# A nanobody on a strand edge of an E. coli epimerase

The surface covered by this nanobody (VHH) lay along an exposed β-strand edge of dTDP-4-dehydrorhamnose 3,5-epimerase from Escherichia coli. It offered backbone groups for hydrogen bonding, with hydrophobic side chains alongside and charged loops at the rim.

Target sequence: MNVIRTEIEDVLILEPRVFGDDRGFFYESFNQSAFEHILGYPVSFVQDNHSRSSKNVLRGLHFQRGEYAQDKLVRCTHGAVFDVAVDIRPNSVSFGKWVGVLLSADNKQQLWIPKGFAHGFLVLSDIAEFQYKTTNYYHPESDCGICWNDERIAIDWPQTSGLILSPKDERLFTLDELIRLKLIA

Starting nanobody: EVQLVESGGGVVQPGGSLRLSCAASGFTFSDFLMSWVRQAPGKGPEWVSSIFADGSTTLYADSVKGRFTISRDNSKNTLYLQMNSLRPEDTALYYCAKEIFISSTGLYSSQGTLVTVSS

In silico complex, binder last:
């Protein structure tokens, strides 16, 4: 398992070692011991999620507040997505900064997104299947989001027109609105 | 050490064509998805196109779909971008990338190849 550090120290790209021959490939998509060694602390995943989405679907930016905050280990198992993590930890030197990574069935990369980050992705292929592990359960009352096109965060999404969002994601607050409402910091 | 060297840029009139090349070394080229990214003057980086390691799947930004064709030759460790029906808004510095990392701090390629579309 290779570790690629992003410009936000705690956001990691994980690259599995893939073994292949004429029949196909094999890799360990998750190994608890190896993962905790990379992180330097224990992690307990309690929920796995799987979605299938069409091209130009954008989901996010999502996080859960307070004691229901989630770490996420995310990957794309079919097609390709542009995956984004935004640092919203109150005292972080990188508050409001983001990283974006192309995750695909082809590159098999995974993104580690610690608690205190908002997460979203944009589907680039005709179909994408997206899988992720979380360290806490879905909690509707803690569920929050930041609008995908927030001008302070200024994510350089590969596409900005023709996007398909849920009604909920269409109505998310800006970062500054969330700060005023004391939903961040 | 990963090295990517872009070439084939130049000045062309609207409606013209160019073919960009990217010579790759320092990694097993055929194992990786490859991408083209561009940056216009005064703008952030913009993803253009990607191709899967075996060439089976190609992806395009809507702004270039139907006009640009990404391809690769794994025997020569070379990535290509055929650009047809060029427009002034295609003027940019074009970079190839082993996959894509884009962050708040901008580009991760230092060289690229310049394409200028003007009369």
């Amino acid at each position: 398992m290779n570790v690629i550090r992003t410009e936000i120290e705690d956001v990691l790209i994980l690259e599995p070692r893939v073994f292949g021959d004429d029949r196909g490939f094999f890799y360990e998509s998750f190994n608890q011991s190896a993962f905790e060694h990379i992180l330097g602390y224990p992690v307990s995943f309690v929920q796995d999620n799987h979605s299938r989405s069409s091209k130009n679907v954008l989901r996010g930016l999502h996080f859960q507040r307070g004691e229901y905050a989630q770490d996420k280990l995310v990957r794309c198992t079919h097609g390709a997505v542009f995956d984004v993590a935004v640092d919203i930890r109150p005292n972080s030197v990188s508050f409001g900064k983001w990283v974006g990574v192309l995750l695909s069935a082809d590159n098999k990369q995974q993104l580690w997104i610690p608690k205190g980050f908002a997460h979203g992705f944009l589907v680039l292929s005709d179909i994408a299947e997206f899988q992720y592990k979380t360290t806490n359960y879905y909690h509707p009352e803690s569920d929050c989001g930041i609008c995908w096109n927030d001008e302070r965060i200024a994510i350089d999404w590969p596409q900005t027109s023709g996007l398909i969002l849920s009604p909920k994601d269409e109505r998310l607050f800006t970062l500054d609105e969330l700060i005023r409402l004391k939903l961040i910091a | 050490e990963v090295q990517l060297v872009e070439s084939g840029g130049g000045v062309v009139q609207p409606g013209g064509s160019l073919r960009l090349s990217c010579a790759a070394s320092g990694f097993t080229f055929s194992d990786f998805l490859m991408s083209w990214v561009r940056q216009a003057p005064g703008k952030g980086p913009e993803w253009v196109s990607s191709i899967f390691a075996d060439g089976s799947t190609t992806l395009y930004a809507d702004s270039v779909k139907g006009r640009f064709t990404i391809s690769r030759d794994n025997s020569k460790n070379t990535l290509y971008l055929q650009m047809n029906s060029l427009r002034p808004e295609d003027t940019a510095l074009y970079y190839c990338a082993k996959e894509i990392f884009i962050s708040s701090t901008g580009l991760y390629s230092s060289q690229g190849t310049l394409v200028t579309v003007s009369s």

Residues are numbered sequentially along each chain, without an antibody numbering scheme. All structures and outcomes here were computed, and none was confirmed by experiment.

In the starting model, residues 100 to 104 of the binder's third hypervariable loop (CDR3) paired with the target strand running from W98 to L102. The second loop (CDR2) met target D106, while framework residues reached target L124, P158 and Q159. Each variant was built on, and compared with, the current lead, the best design up to that point.

## The flank of CDR2 and the paired strand

The L59Y variant was predicted to bind far worse than the starting design. Binder L59 had rested against target L124 and S125, whereas the tyrosine variant could not be placed reliably on the target. The larger, more polar ring may not have fitted there.

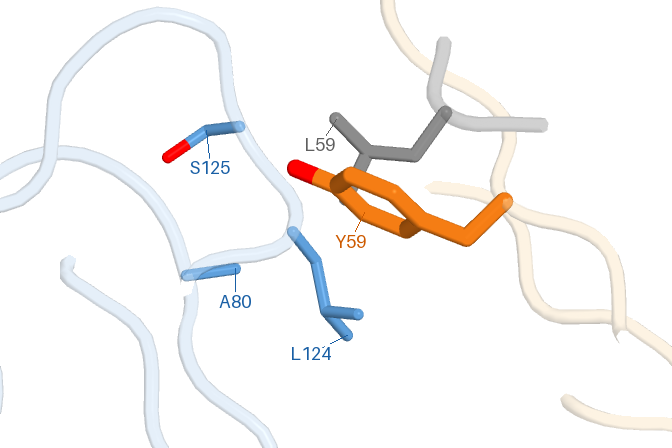
L59Y beside target A80, L124 and S125, with the old side chain in gray, the new one in orange and target residues in blue. Each close-up shows one of several predicted models, with close polar atoms joined by dashes; a bond that most other predictions lack is treated as absent in the text.

With I100L, predicted affinity increased greatly, and this variant became the current lead. Leucine kept the backbone hydrogen bond and packing with target L102 and also reached target F82. Moving the side-chain branch one carbon outward probably suited this hydrophobic patch, although contacts shifted elsewhere too, including a new one between binder F52 and target S104.

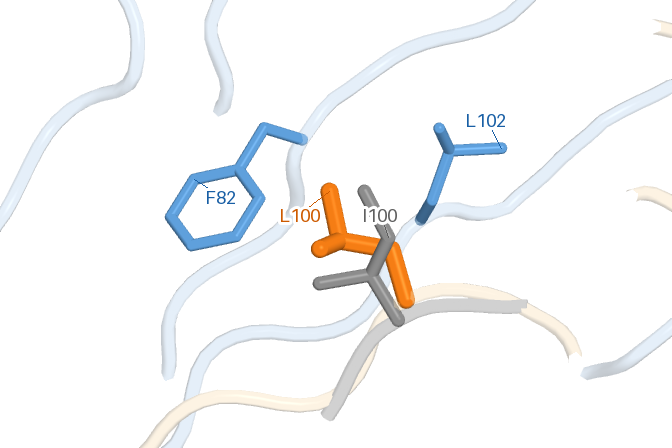
I100L with target F82 and L102.

Binder substitution S104L came out far behind in the prediction. Serine had lain against target K97 and W98, hydrogen-bonding to W98 through both backbone and side chain. The leucine variant gave no dependable binding geometry, plausibly because a bulky hydrocarbon could not stand in for the hydroxyl.

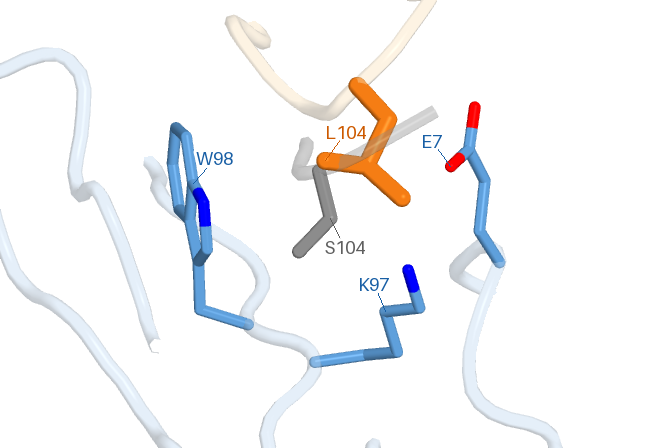
Binder S104L with target E7, K97 and W98.

F101L left predicted affinity about the same and was not retained. The phenyl ring had touched target T6, I13, V99 and V101, while leucine reached only I13 and V101. The ring's wider coverage apparently added little.

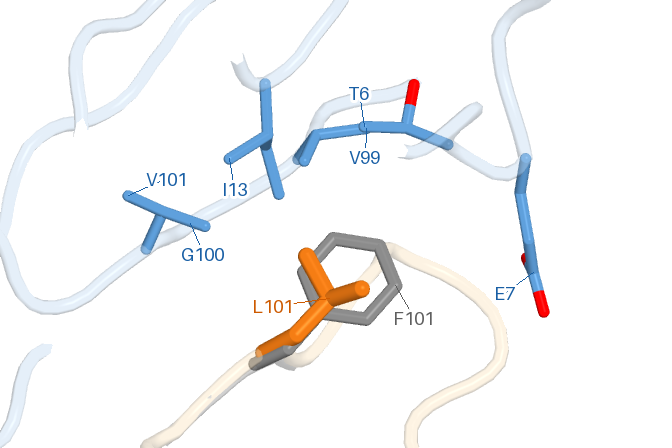
F101L with target T6, I13, V99 and V101.

## Around the target's D106 loop and along CDR3

The combination L33Y/E99N/T105S was computed to be strongly unfavorable. Binder Y33 still lay on target L102, and S105 kept the hydrogen bond to target E7. N99 removed a like charge near target E15 but lost the hydrogen bond to target N107, only grazing Q109. Any of the three substitutions could have contributed.

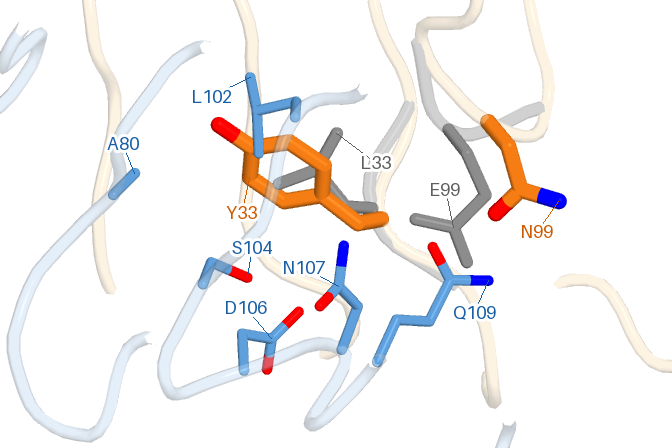
L33Y/E99N with target L102, D106, N107 and Q109.

Alone, L33Y was predicted to bind worse, though by less than the triple substitution. Both side chains contacted target L102, but with tyrosine, binder A53 lost its backbone hydrogen bond to target D106 and binder D62 lost contacts with target Q159. The larger ring may have nudged the nanobody out of position, despite some new framework contacts.

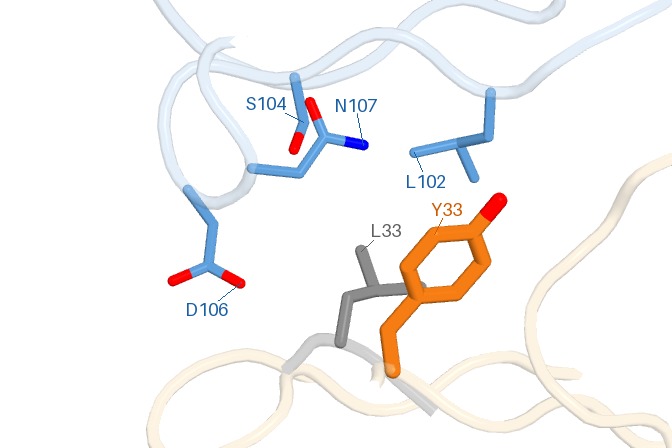
L33Y with target L102, S104, D106 and N107.

Predicted affinity decreased with F101I/S103T/S104P. Binder I101 touched only target I13, and T103 preserved the hydrogen bond to target E7. P104 stayed against target W98 but made none of serine's hydrogen bonds. Lacking both an amide hydrogen and a hydroxyl, proline was the likeliest cause, though this variant did not isolate it.

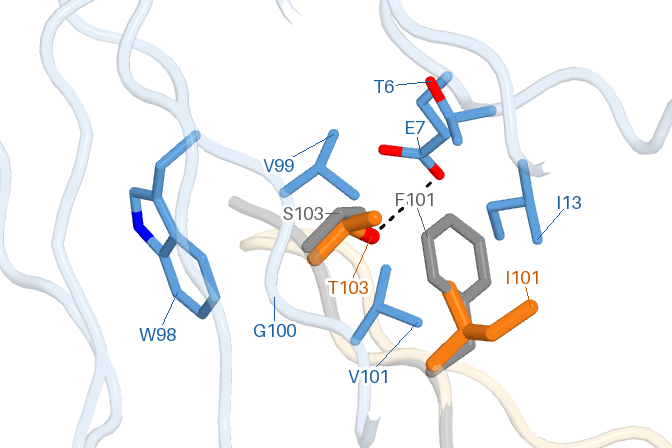
F101I/S103T with target E7, I13, W98 and V99.

F52K was computed to be highly unfavorable. Binder F52 had covered target S104 and D106, and with lysine no reliable complex emerged. A positive charge might have seemed a match for the aspartate, but the site appeared to prefer a broad, flat ring.

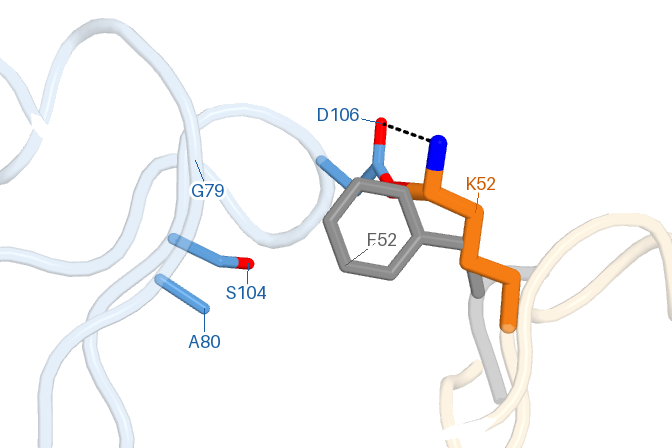
F52K with target G79, A80, S104 and D106.

## The acidic rim

T105R came out slightly ahead in the prediction and joined I100L in the current lead. Threonine had hydrogen-bonded to target E7, whereas arginine only brushed it in this model. Attraction between opposite charges may have helped, but the contacts did not clearly explain the small gain.

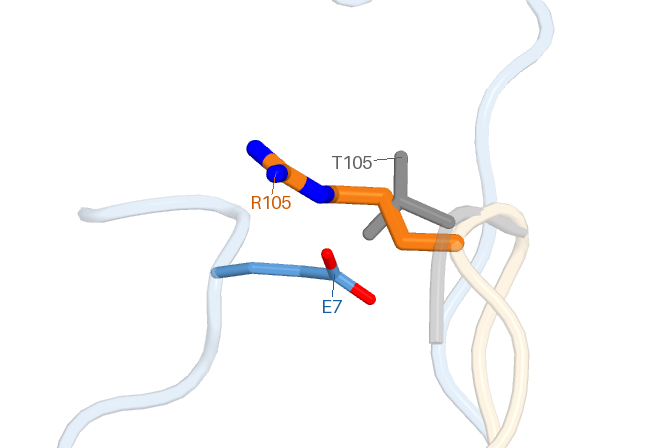
T105R with target E7.

A53N made no appreciable difference to predicted binding, so alanine stayed. Asparagine kept the backbone hydrogen bond to target D106 and added packing there, while binder L33 lost touch with target L102. The changes may have offset each other.

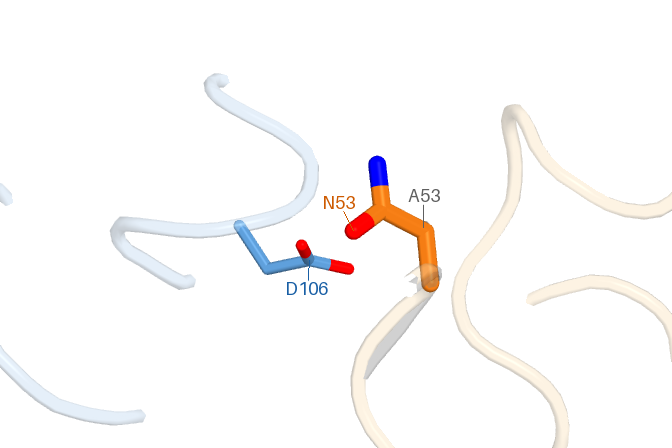
A53N with target D106.

The E99L variant was predicted to bind worse. Leucine relieved the like-charge pairing with target E15 and met target I4 and I13, but gave up the hydrogen bond to target N107. A salt bridge from binder D62 to target K55 also disappeared. As E99N had lost the N107 bond too, that bond may have outweighed the nearby repulsion.

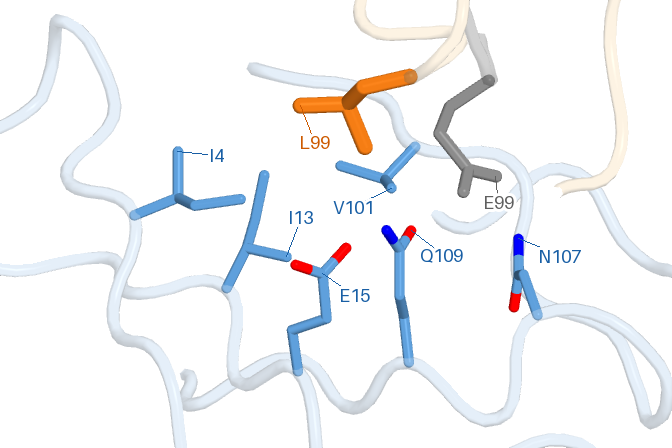
E99L with target I4, I13, E15 and N107.

## The hydrophobic patch around target F82

Predicted affinity increased with A53S/F101I/I102L, and all three substitutions passed into the current lead. Binder S53 added a side-chain hydrogen bond to target D106. Position 101 exchanged contacts with target T6, V99 and V101 for one with I13. Binder L102, like isoleucine before it, lay against target F82 and W98 and paired with the backbone of target G100. The added hydrogen bond was a plausible contributor, but no substitution could be credited separately.

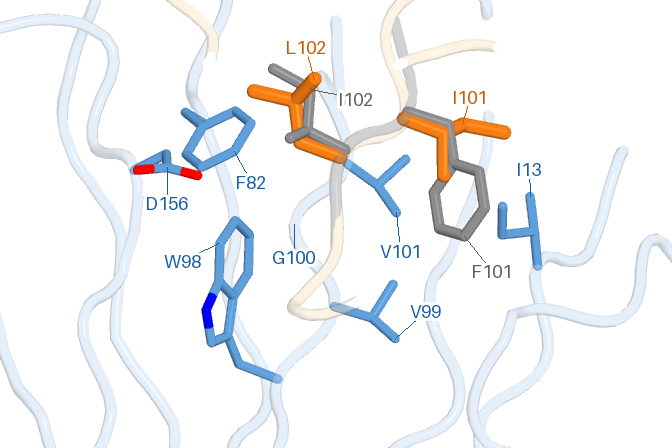
F101I/I102L with target I13, F82, W98 and G100.

L33A came out behind in the prediction. Alanine no longer reached target L102 and scarcely met target D106, and binder L100 lost its contact with target F82. Together with L33Y, this suggested that position 33 was best filled by a medium-sized hydrophobic side chain.

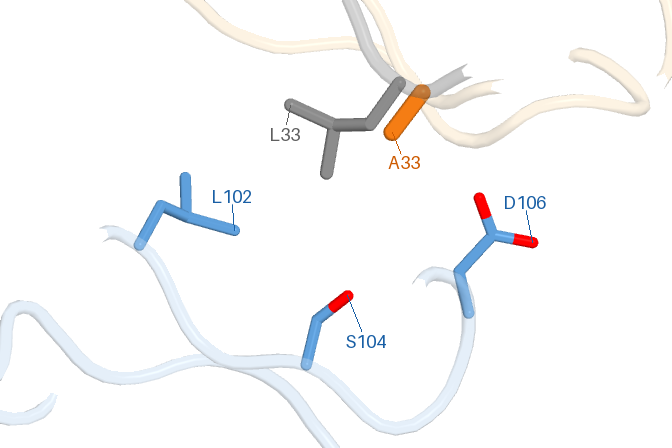
L33A with target L102, S104 and D106.

Binder substitution L102N was computed to be roughly neutral and was not adopted. Asparagine lost contact with target F82 but kept the packing on target W98 and the backbone bond to target G100. Strand pairing therefore seemed more important here than hydrophobicity.

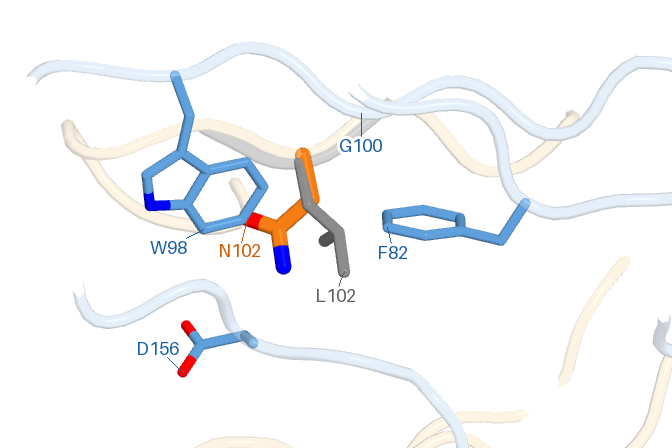
Binder L102N with target F82, W98 and G100.

## The CDR3 tip and the CDR2 face

When binder S104L was made in this newer background, predicted affinity decreased sharply. Leucine sat against target K97 and W98, but every hydrogen bond from this position to W98 was gone. So was the salt bridge that binder R105 formed with target E7 in the current lead. Packing alone apparently could not replace serine's polar contacts.

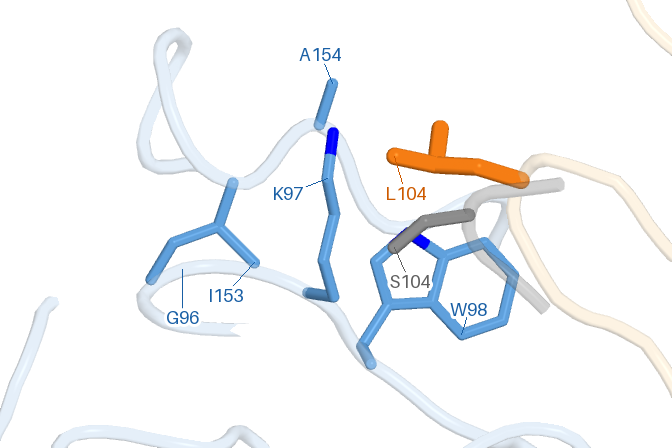
Binder S104L with target G96, K97, W98, I153 and A154.

The binder S104P variant was predicted to bind far worse. Proline touched target W98 without hydrogen-bonding to it and lost contact with target K97, and the salt bridge to target E7 again disappeared. This supported the suspicion about proline in the earlier triple substitution.

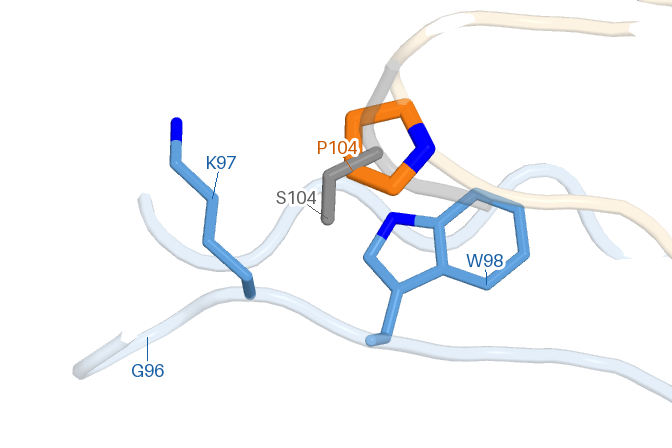
Binder S104P with target G96, K97 and W98.

R105G came out about level in the prediction, and arginine was kept. Glycine made no stable target contact, giving up both packing and the salt bridge with target E7. That bridge was probably worth little, or was offset by new contacts such as a hydrogen bond from binder E99 to target Q109.

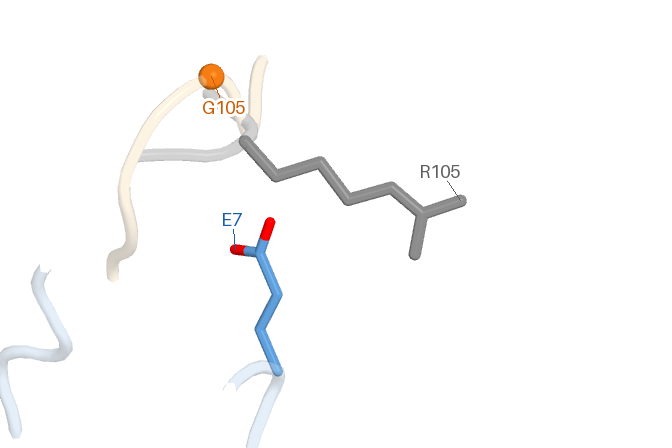
R105G with target E7.

With F52W, predicted affinity was essentially unchanged, and the current lead stood. Tryptophan kept the contacts with target S104 and D106 and extended to G79 and A80, while a few others lapsed, including that of binder L100 with target F82. Set beside F52K, this suggested that either aromatic ring served.

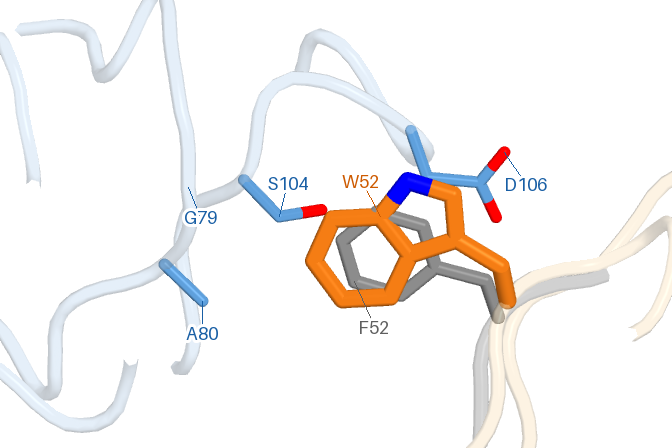
F52W with target G79, A80, S104 and D106.

## The interface as a whole

The best design carried A53S/I100L/F101I/I102L/T105R. It was predicted to bind far better than the starting nanobody, and its interface was modelled with confidence.

Final nanobody: EVQLVESGGGVVQPGGSLRLSCAASGFTFSDFLMSWVRQAPGKGPEWVSSIFSDGSTTLYADSVKGRFTISRDNSKNTLYLQMNSLRPEDTALYYCAKELILSSRGLYSSQGTLVTVSS

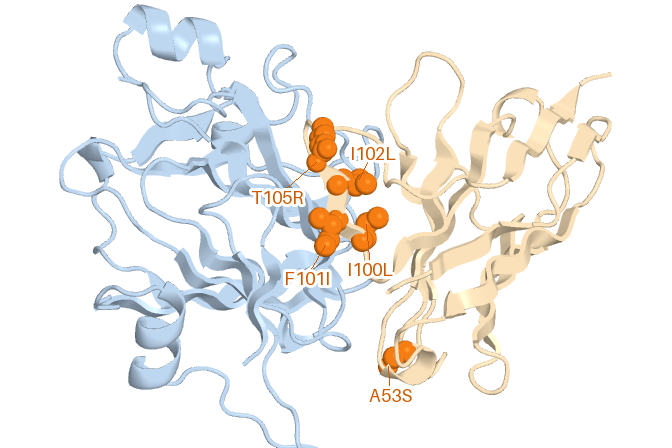
The whole final complex, with the target in pale blue, the binder in pale orange and side chains that differ from the start as orange spheres.

The predictions favored a binder whose CDR3 paired, through the backbone of positions 100, 102 and 104, with target L102, G100 and W98. The clearest side-chain preferences along this strand were leucine at 100, beside target F82 and L102, and serine at 104, hydrogen-bonded to target W98. Around it, they favored leucine at binder positions 33 and 59, an aromatic ring at 52, and glutamate at 99 within reach of target N107. Serine at 53 was favored only as part of a combination.

Binder positions 101, 102 and 105 were more permissive, accepting a smaller hydrophobic residue, asparagine and glycine, respectively. The choices to avoid, by these predictions, were leucine or proline at 104, lysine at 52, tyrosine at 59, leucine at 99, and a side chain as large as tyrosine or as small as alanine at 33.